Interviewer: The target is a DUF951 domain-containing protein from the Terrabacteria group: MAEKLYIGDVVEMRKAHPCGGTLWTVVRVGADIGLVCQTCGRRVLLPRRRFAHQAKRFVARGSPPEGAADETK

The starting nanobody, numbered sequentially along its chain, is: QLQLVESGGGLVQAGGSMRLSCAASGSIINYMDGWHRQAPGKQRELVAAILNGNTYYDDSVKGRFTISRDNTKNTVYLQMNSLKVEDTAVYYCARLDLTEDGVMYWGQGTQVTVSS

Predicted starting complex, target first:
């Protein structure tokens, strides 16, 4: 998945979390990608390469980077 | 401390409408609000979410449900129209803190029952 990630993106993953959920929200974009499962609320960190392999599609997008108000968060 | 209180659930006939409310206490700087539901024997699923005016809806509710937020009341709404028996579930509001902690806060749930 080549698109830039934003905090608040909702991503459908190819395989379900053990709780059964497949939708995750991006809460961290750094060296690793922080994700929270929308089904159970569990937080995980994935290396970018693993995230790119496991992510199926974006189902909603968070703030775009051109939204300067998000710089300090 | 953040608290979420749902209201507005109950019994409604198929084809009817209902509005759920979720009043939040406390303050969160960066958050995503959502409504989830869990029917008997099924896992909880995200129904609708809202962040900075951008919305998400599950395909099963698109065109029938509308999520909205009133920032002056710190309250999130789910307007449910054209209700179907399969919409029967316990509905939970949730608020996701979008900081590094990534904590998800849940309400206690409100029952929505749609009879035919």
């Amino acid at each position: 998945m080549a698109e830039k990630l934003y905090i608040g993106d909702v991503v459908e993953m190819r395989k379900a979390h053990p709780c059964g959920g497949t939708l995750w929200t991006v809460v961290r974009v750094g060296a690793d990608i922080g994700l929270v499962c929308q089904t159970c609320g569990r937080r995980v960190l994935l290396p970018r390469r693993r995230f790119a392999h496991q992510a199926k599609r974006f189902v909603a997008r968070g703030s775009p980077p051109e939204g300067a108000a998000d710089e300090t968060k | 401390q953040l608290q979420l209180v749902e209201s507005g659930g109950g019994l409604v006939q198929a084809g009817g409408s209902m509005r759920l409310s979720c009043a939040a206490s406390g303050s969160i700087i960066n958050y995503m609000d959502g409504w989830h539901r869990q029917a008997p024997g099924k896992q909880r699923e995200l129904v609708a979410a809202i962040l900075n005016g951008n919305t998400y809806y599950d395909d099963s509710v698109k065109g029938r449900f509308t999520i909205s937020r009133d920032n002056t009341k710190n309250t999130v709404y789910l307007q449910m129209n054209s209700l179907k028996v399969e919409d029967t579930a316990v509905y939970y509001c949730a608020r996701l803190d979008l900081t590094e902690d990534g904590v998800m806060y849940w309400g206690q749930g409100t029952q929505v029952t749609v009879s035919s």

Designer: Every structure and binding effect we discuss is computed, and none is measured.

Interviewer: How does T99N, in the binder's CDR3, fare?

Designer: It is level with the starting design by the score, so that design remains the parent. Thr99 only grazes the target's Val27, and Asn99 makes no lasting contact. Exchanging these small polar side chains seems to put little at stake.

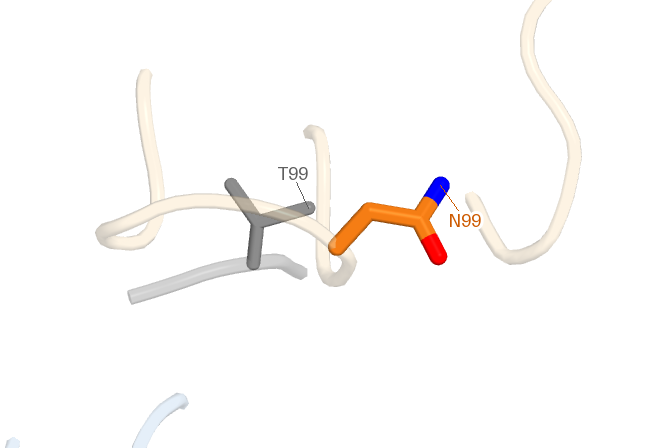
T99N, with no target residue near enough to draw; close-ups show the old side chain in gray, the new one in orange and target residues in blue. Here and below, any dashes link polar atoms that lie close in one sampled model; the description keeps to bonds found in a majority of the models.

Interviewer: What about Y56K, in CDR2?

Designer: By the score it is far inferior. Tyr56 lies against the target's Leu23 and Val59, whereas the lysine candidate cannot be placed reliably. A flexible, charged side chain is probably a poor substitute for a ring covering that hydrophobic patch.

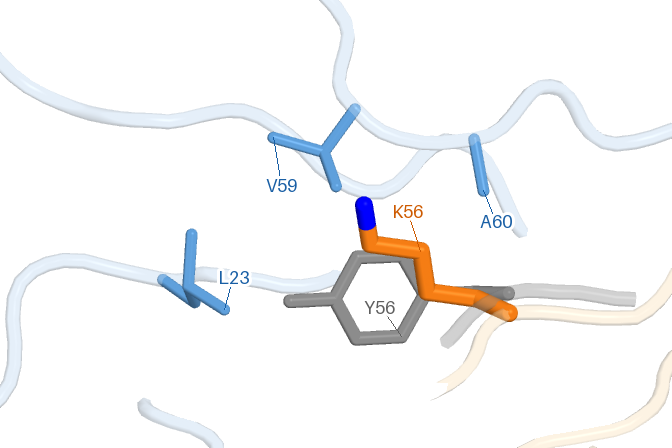
Y56K beside the target's Leu23, Val59 and Ala60.

Interviewer: And M104L, in CDR3?

Designer: That candidate is also far inferior. Met104 rests on the target's Gln38 and Gly41, and with leucine no dependable binding arrangement emerges. Both are hydrophobic, so shape may be the issue: branched leucine cannot follow a surface as freely as methionine.

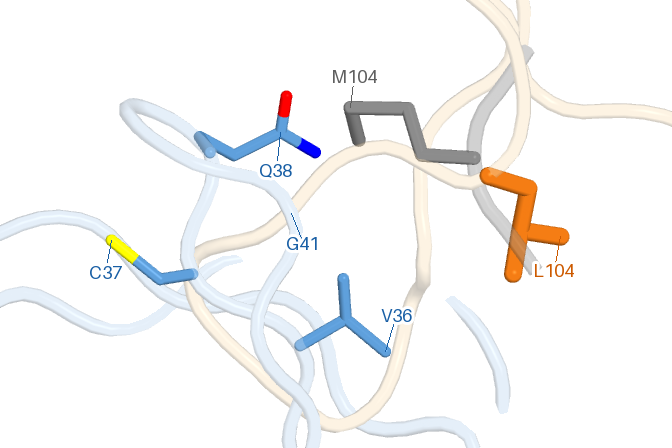
M104L laid onto the parent's pose, near the target's Val36, Gln38 and Gly41.

Interviewer: What does M32H do in CDR1?

Designer: It leaves the design inferior by a wide margin. Met32 spans the target's Gly8, Val10 and Thr25, all in strands. With histidine the pose becomes uncertain, perhaps because a rigid ring fits poorly where a pliable chain lies.

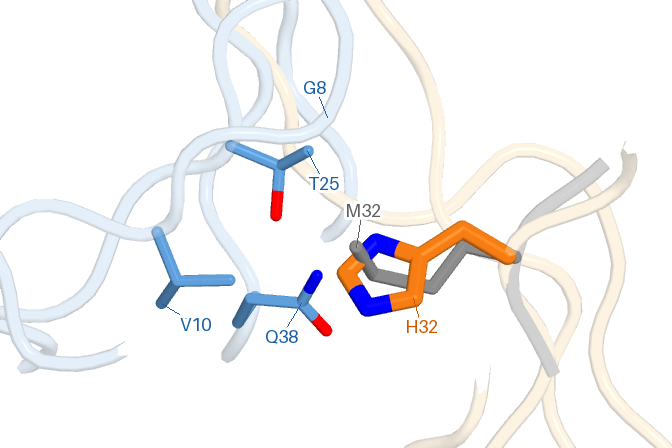
M32H overlaid on the parent's pose, with the target's Gly8, Val10, Thr25 and Gln38.

Interviewer: How does L51H, in CDR2, compare?

Designer: The score is about even, and the parent stays. Leu51 touches the target's Gly8 and Gly62, while His51 keeps only Gly62. That suggests the leucine's contact with Gly8 contributes little here.

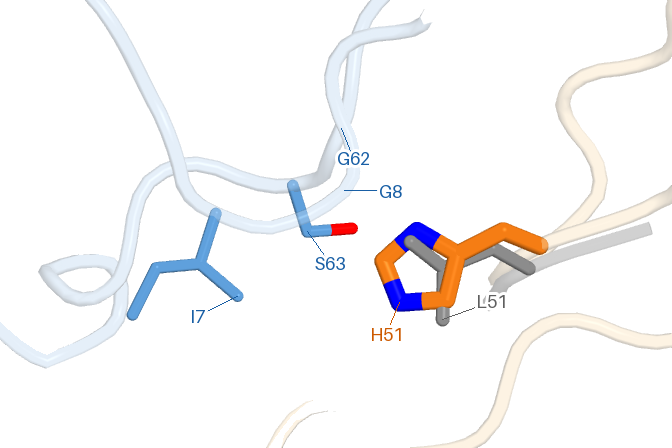
L51H near the target's Ile7, Gly8, Gly62 and Ser63.

Interviewer: Back in CDR3, what comes of T99W?

Designer: It is far inferior by the score. Threonine's faint contact with the target's Val27 gives way to a complex with no trustworthy pose. Since asparagine is tolerated, I infer that there is room for a small residue but not for tryptophan's double ring.

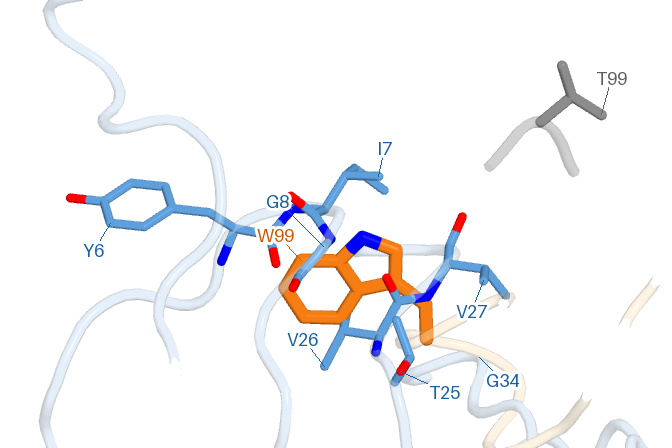
T99W placed on the parent's pose, among the target's Ile7, Gly8, Thr25 and Val27.

Interviewer: And D101N, in the same loop?

Designer: This candidate is superior by the score and becomes the parent. Asp101 only brushes the target's Arg43, whereas Asn101 hydrogen-bonds to it through its own backbone. You might expect an acid to suit arginine, but the aspartate shows no salt bridge. Removing the charge may let the loop settle differently.

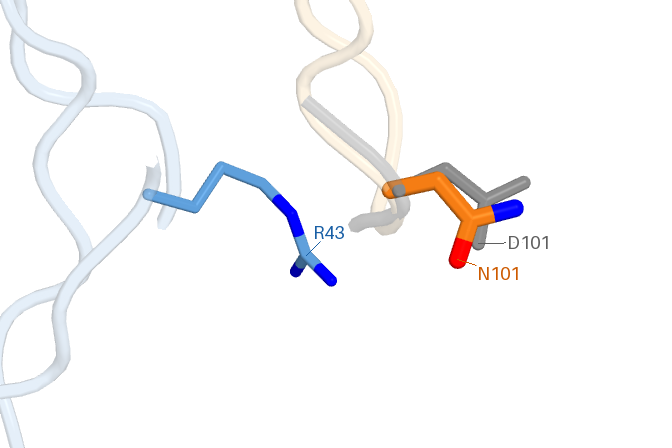
D101N next to the target's Arg43.

Interviewer: What happens with N54F, in CDR2?

Designer: It comes out far inferior to the new parent. Asn54 hydrogen-bonds to the backbone of the target's Arg61, and the phenylalanine candidate has no convincing placement. The ring cannot make that bond, and apparently nothing in this parent compensates.

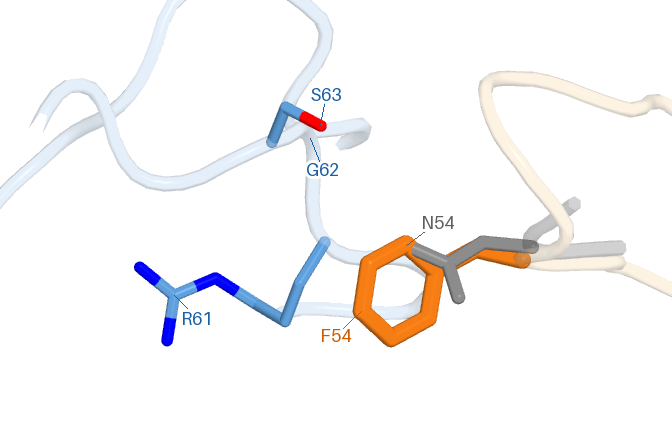
N54F beside the target's Arg61, Gly62 and Ser63.

Interviewer: How about E100D, in CDR3?

Designer: Far inferior by the score. In this parent Glu100 has only a glancing contact with the target's Arg43, yet shortening it by one carbon, with the charge intact, leaves the pose unresolved. The contacts don't explain so large a loss.

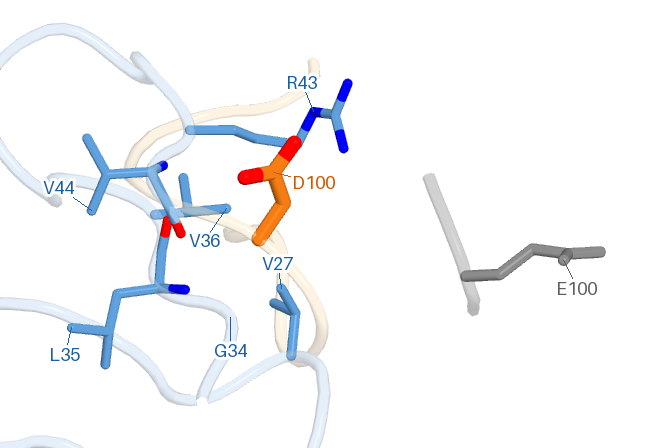
E100D laid onto the parent's pose, near the target's Val27, Val36 and Arg43.

Interviewer: Where does Y56W, in CDR2, land?

Designer: It is inferior, so tyrosine stays. Trp56 covers the target's Leu23 and Val59 just as Tyr56 does. Keeping an aromatic ring costs less than introducing lysine, but the unchanged contacts don't reveal why it costs anything.

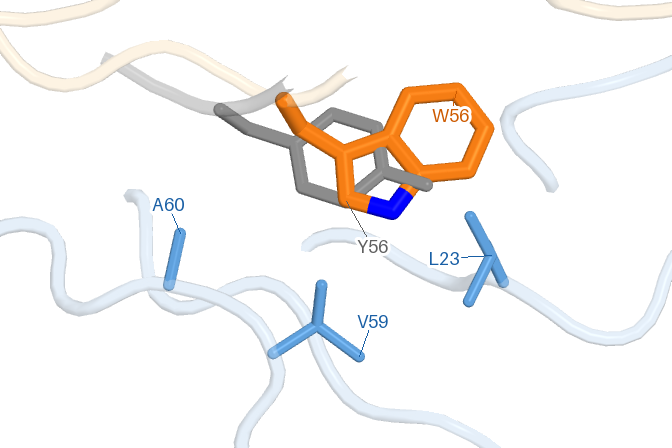
Y56W with the target's Leu23, Val59 and Ala60.

Interviewer: What about I29S+M32R+L51F, across CDR1 and CDR2?

Designer: Together they are far inferior, and no reliable complex is predicted. In the parent, Ile29 has no stable contact, Met32 lies on the target's Gly8, Val10 and Thr25, and Leu51 also meets that glycine. Burying arginine's charge could be costly, as could phenylalanine's bulk, but the effects cannot be separated.

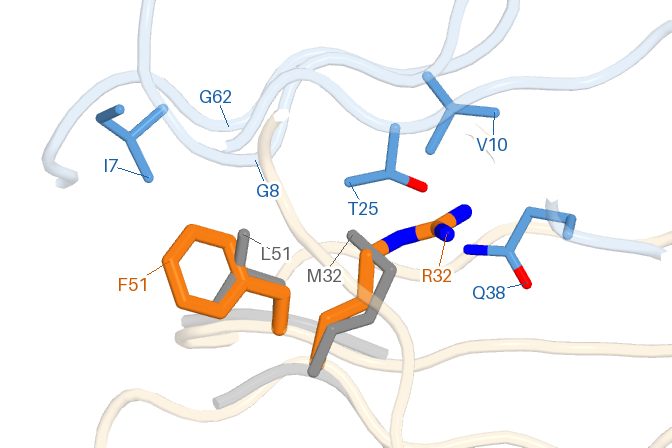
M32R and L51F on the parent's pose, with the target's Gly8, Val10, Thr25 and Gly62.

Interviewer: And M32Q+N54F+V103T, with a change in each CDR?

Designer: The combination is superior by the score, and all three changes carry forward. Gln32 stays against the target's Thr25 and, unlike methionine, hydrogen-bonds to it, to Gln38 and to the backbone of Gly8. Phe54 gives up the bond to the target's Arg61 and leans on Val59. Thr103 skims the target's Arg43, where Val103 has no steady partner.

Elsewhere, the binder's His36 gains contact with the target's Thr39, its Leu51 shifts from Gly8 to Val10, and its Asn52 bonds to the Gly8 backbone. The binder's Gln43 and Tyr56 lose the target's Gly20 and Val59, respectively. Since N54F alone is far inferior, its companions evidently alter its effect. Glutamine's new bonds are a plausible reason, but no single change can take the credit.

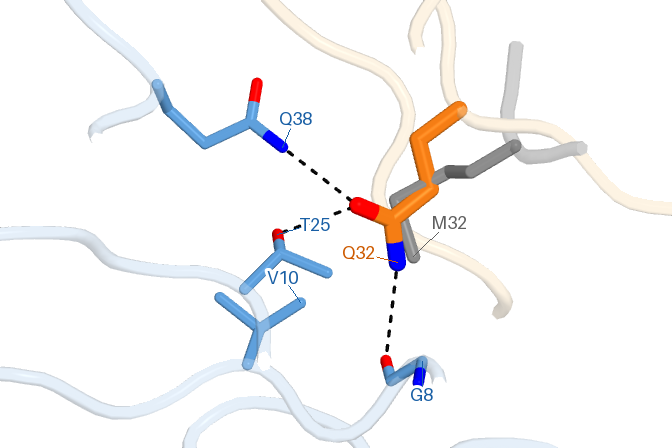
M32Q among the target's Gly8, Val10, Thr25 and Gln38.

Interviewer: What does N101D, restoring the original CDR3 residue, do now?

Designer: It roughly ties with the parent, and Asn101 is retained. Either residue makes only light contact with the target's Val27, Arg28 and Arg43. Asparagine's backbone bond is absent in this parent, which may be why its earlier advantage disappears.

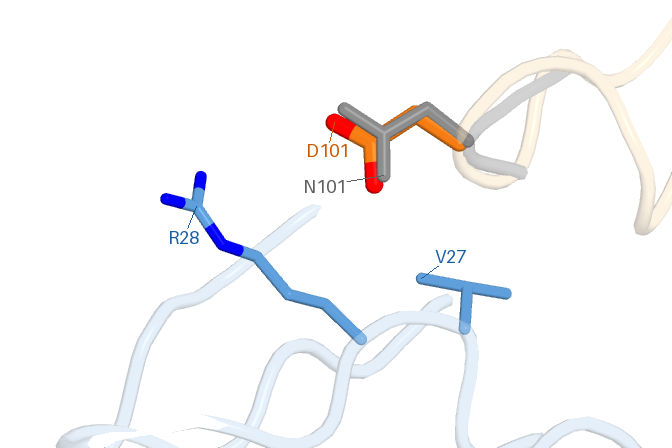
N101D near the target's Val27 and Arg28.

Interviewer: How does Y56W fare on this parent?

Designer: Here it is superior by the score, giving a new parent. Both rings sit against the target's Leu23, and the binder's Met104 gains contact with the target's Gln38. The local contacts don't explain the reversal, though with Phe54 now covering the target's Val59, the larger ring may fit differently. A rejected change can become useful once its neighbors change.

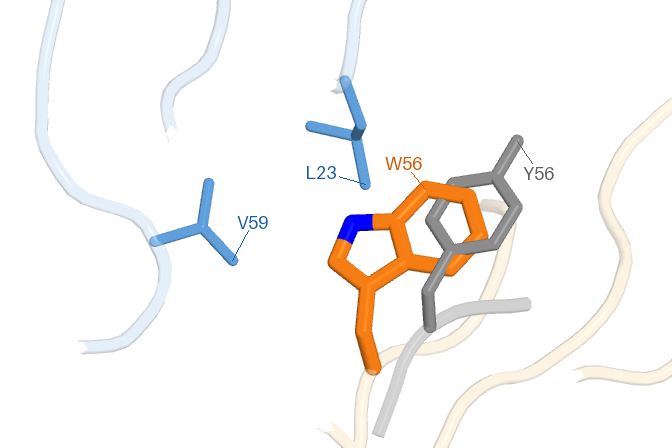
Y56W beside the target's Leu23 and Val59.

Interviewer: What about Q32W, in CDR1?

Designer: The score puts it far below the parent. Trp32 keeps a hydrogen bond to the target's Thr25 and presses against Thr25 and Gln38, but loses glutamine's bonds to Gln38 and the Gly8 backbone. The binder's Asn52 trades the target's Gly8 for Ser63, and its Leu51 slips from Val10 back to Gly8. In the framework, Leu46 gains contact with the target's Gln38, while Gln43 loses a bond to the target's Pro18 backbone. The bulky ring seems to displace a whole network.

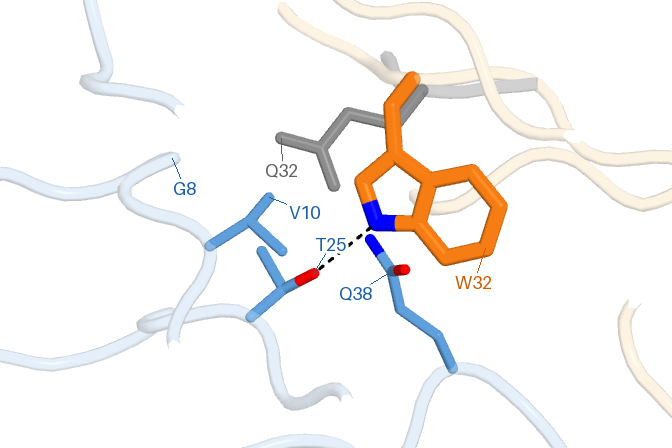
Q32W with the target's Gly8, Val10, Thr25 and Gln38.

Interviewer: And L96H, in CDR3?

Designer: It is inferior by a large margin. Leu96 nestles against the target's Thr25 and Val36, while histidine leaves the binder without a credible pose. A polar ring probably suits this strand surface less well than an aliphatic side chain.

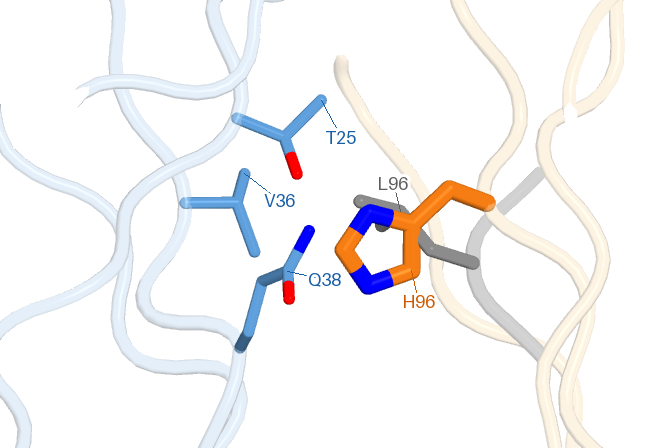
L96H near the target's Thr25, Val36 and Gln38.

Interviewer: What comes of L51N+L96E+N101S, in CDR2 and CDR3?

Designer: That candidate is far inferior by the score, and its placement is uncertain. In the parent, Leu51 meets the target's Val10, Leu96 covers its Thr25 and Val36, and Asn101 again bonds through the backbone to its Arg43. Making both leucines polar or charged probably removes useful hydrophobic contact. That agrees with L96H, although no change is isolated here.

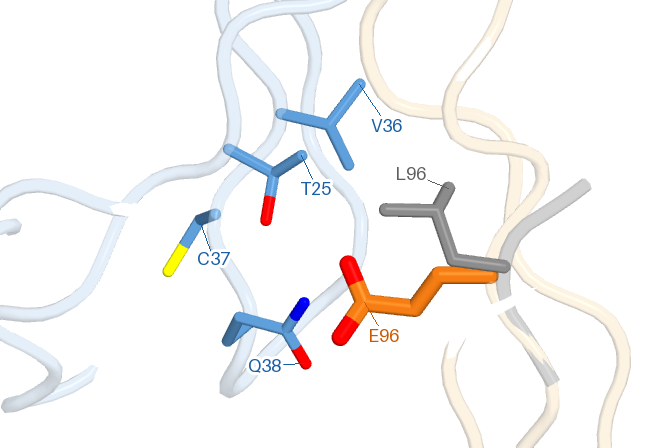
L96E overlaid on the parent's pose, with the target's Thr25, Val36 and Gln38.

Interviewer: Which design is best overall?

Designer: The one carrying M32Q+N54F+Y56W+D101N+V103T. It is far superior to the start by the score, and its interface is predicted with moderate confidence. Its sequence is: QLQLVESGGGLVQAGGSMRLSCAASGSIINYQDGWHRQAPGKQRELVAAILNGFTWYDDSVKGRFTISRDNTKNTVYLQMNSLKVEDTAVYYCARLDLTENGTMYWGQGTQVTVSS

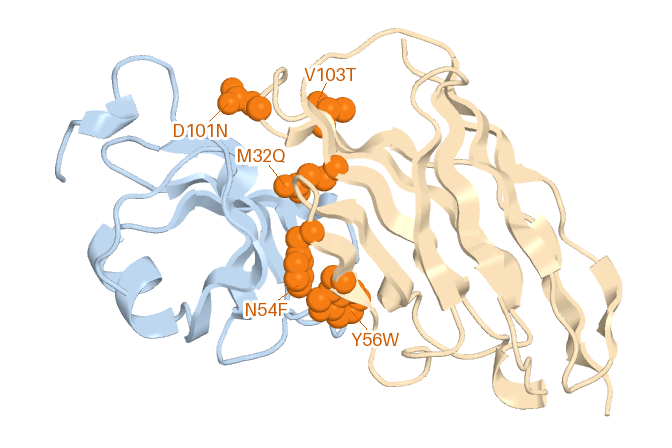
The final complex, with the target in pale blue, the binder in pale orange and side chains that differ from the start as orange spheres.

Interviewer: So what does this target want from a binder?

Designer: The predictions favor hydrophobic cover over its strands, around a set of hydrogen bonds. At binder position 32 they favor a slender, uncharged side chain, with glutamine reaching the target's Gly8, Thr25 and Gln38. Leu96 suits the target's Thr25 and Val36, and flexible Met104 suits its Gln38 and Gly41.

In CDR2, they favor an aromatic residue at 56 over the target's Leu23. Tryptophan is preferred only once Gln32, Phe54 and Thr103 are present, with Phe54 lying on the target's Val59 and Ala60 in the final design. There, Leu51 covers the target's Val10, and Asn52 bonds to its Gly8 and Arg61 backbones. In CDR3, Asn101 offers a backbone bond to the target's Arg43, though its advantage depends on context. The framework's His36, Gln43 and Trp106 also touch the target, but no candidate tests them.

The predictions disfavor histidine or tryptophan at 32, lysine at 56, polar replacements at 96, bulk at 99 and Phe54 without its companion changes. Even the conservative E100D and M104L are predicted to be costly, so similar chemistry is no guarantee of a similar fit.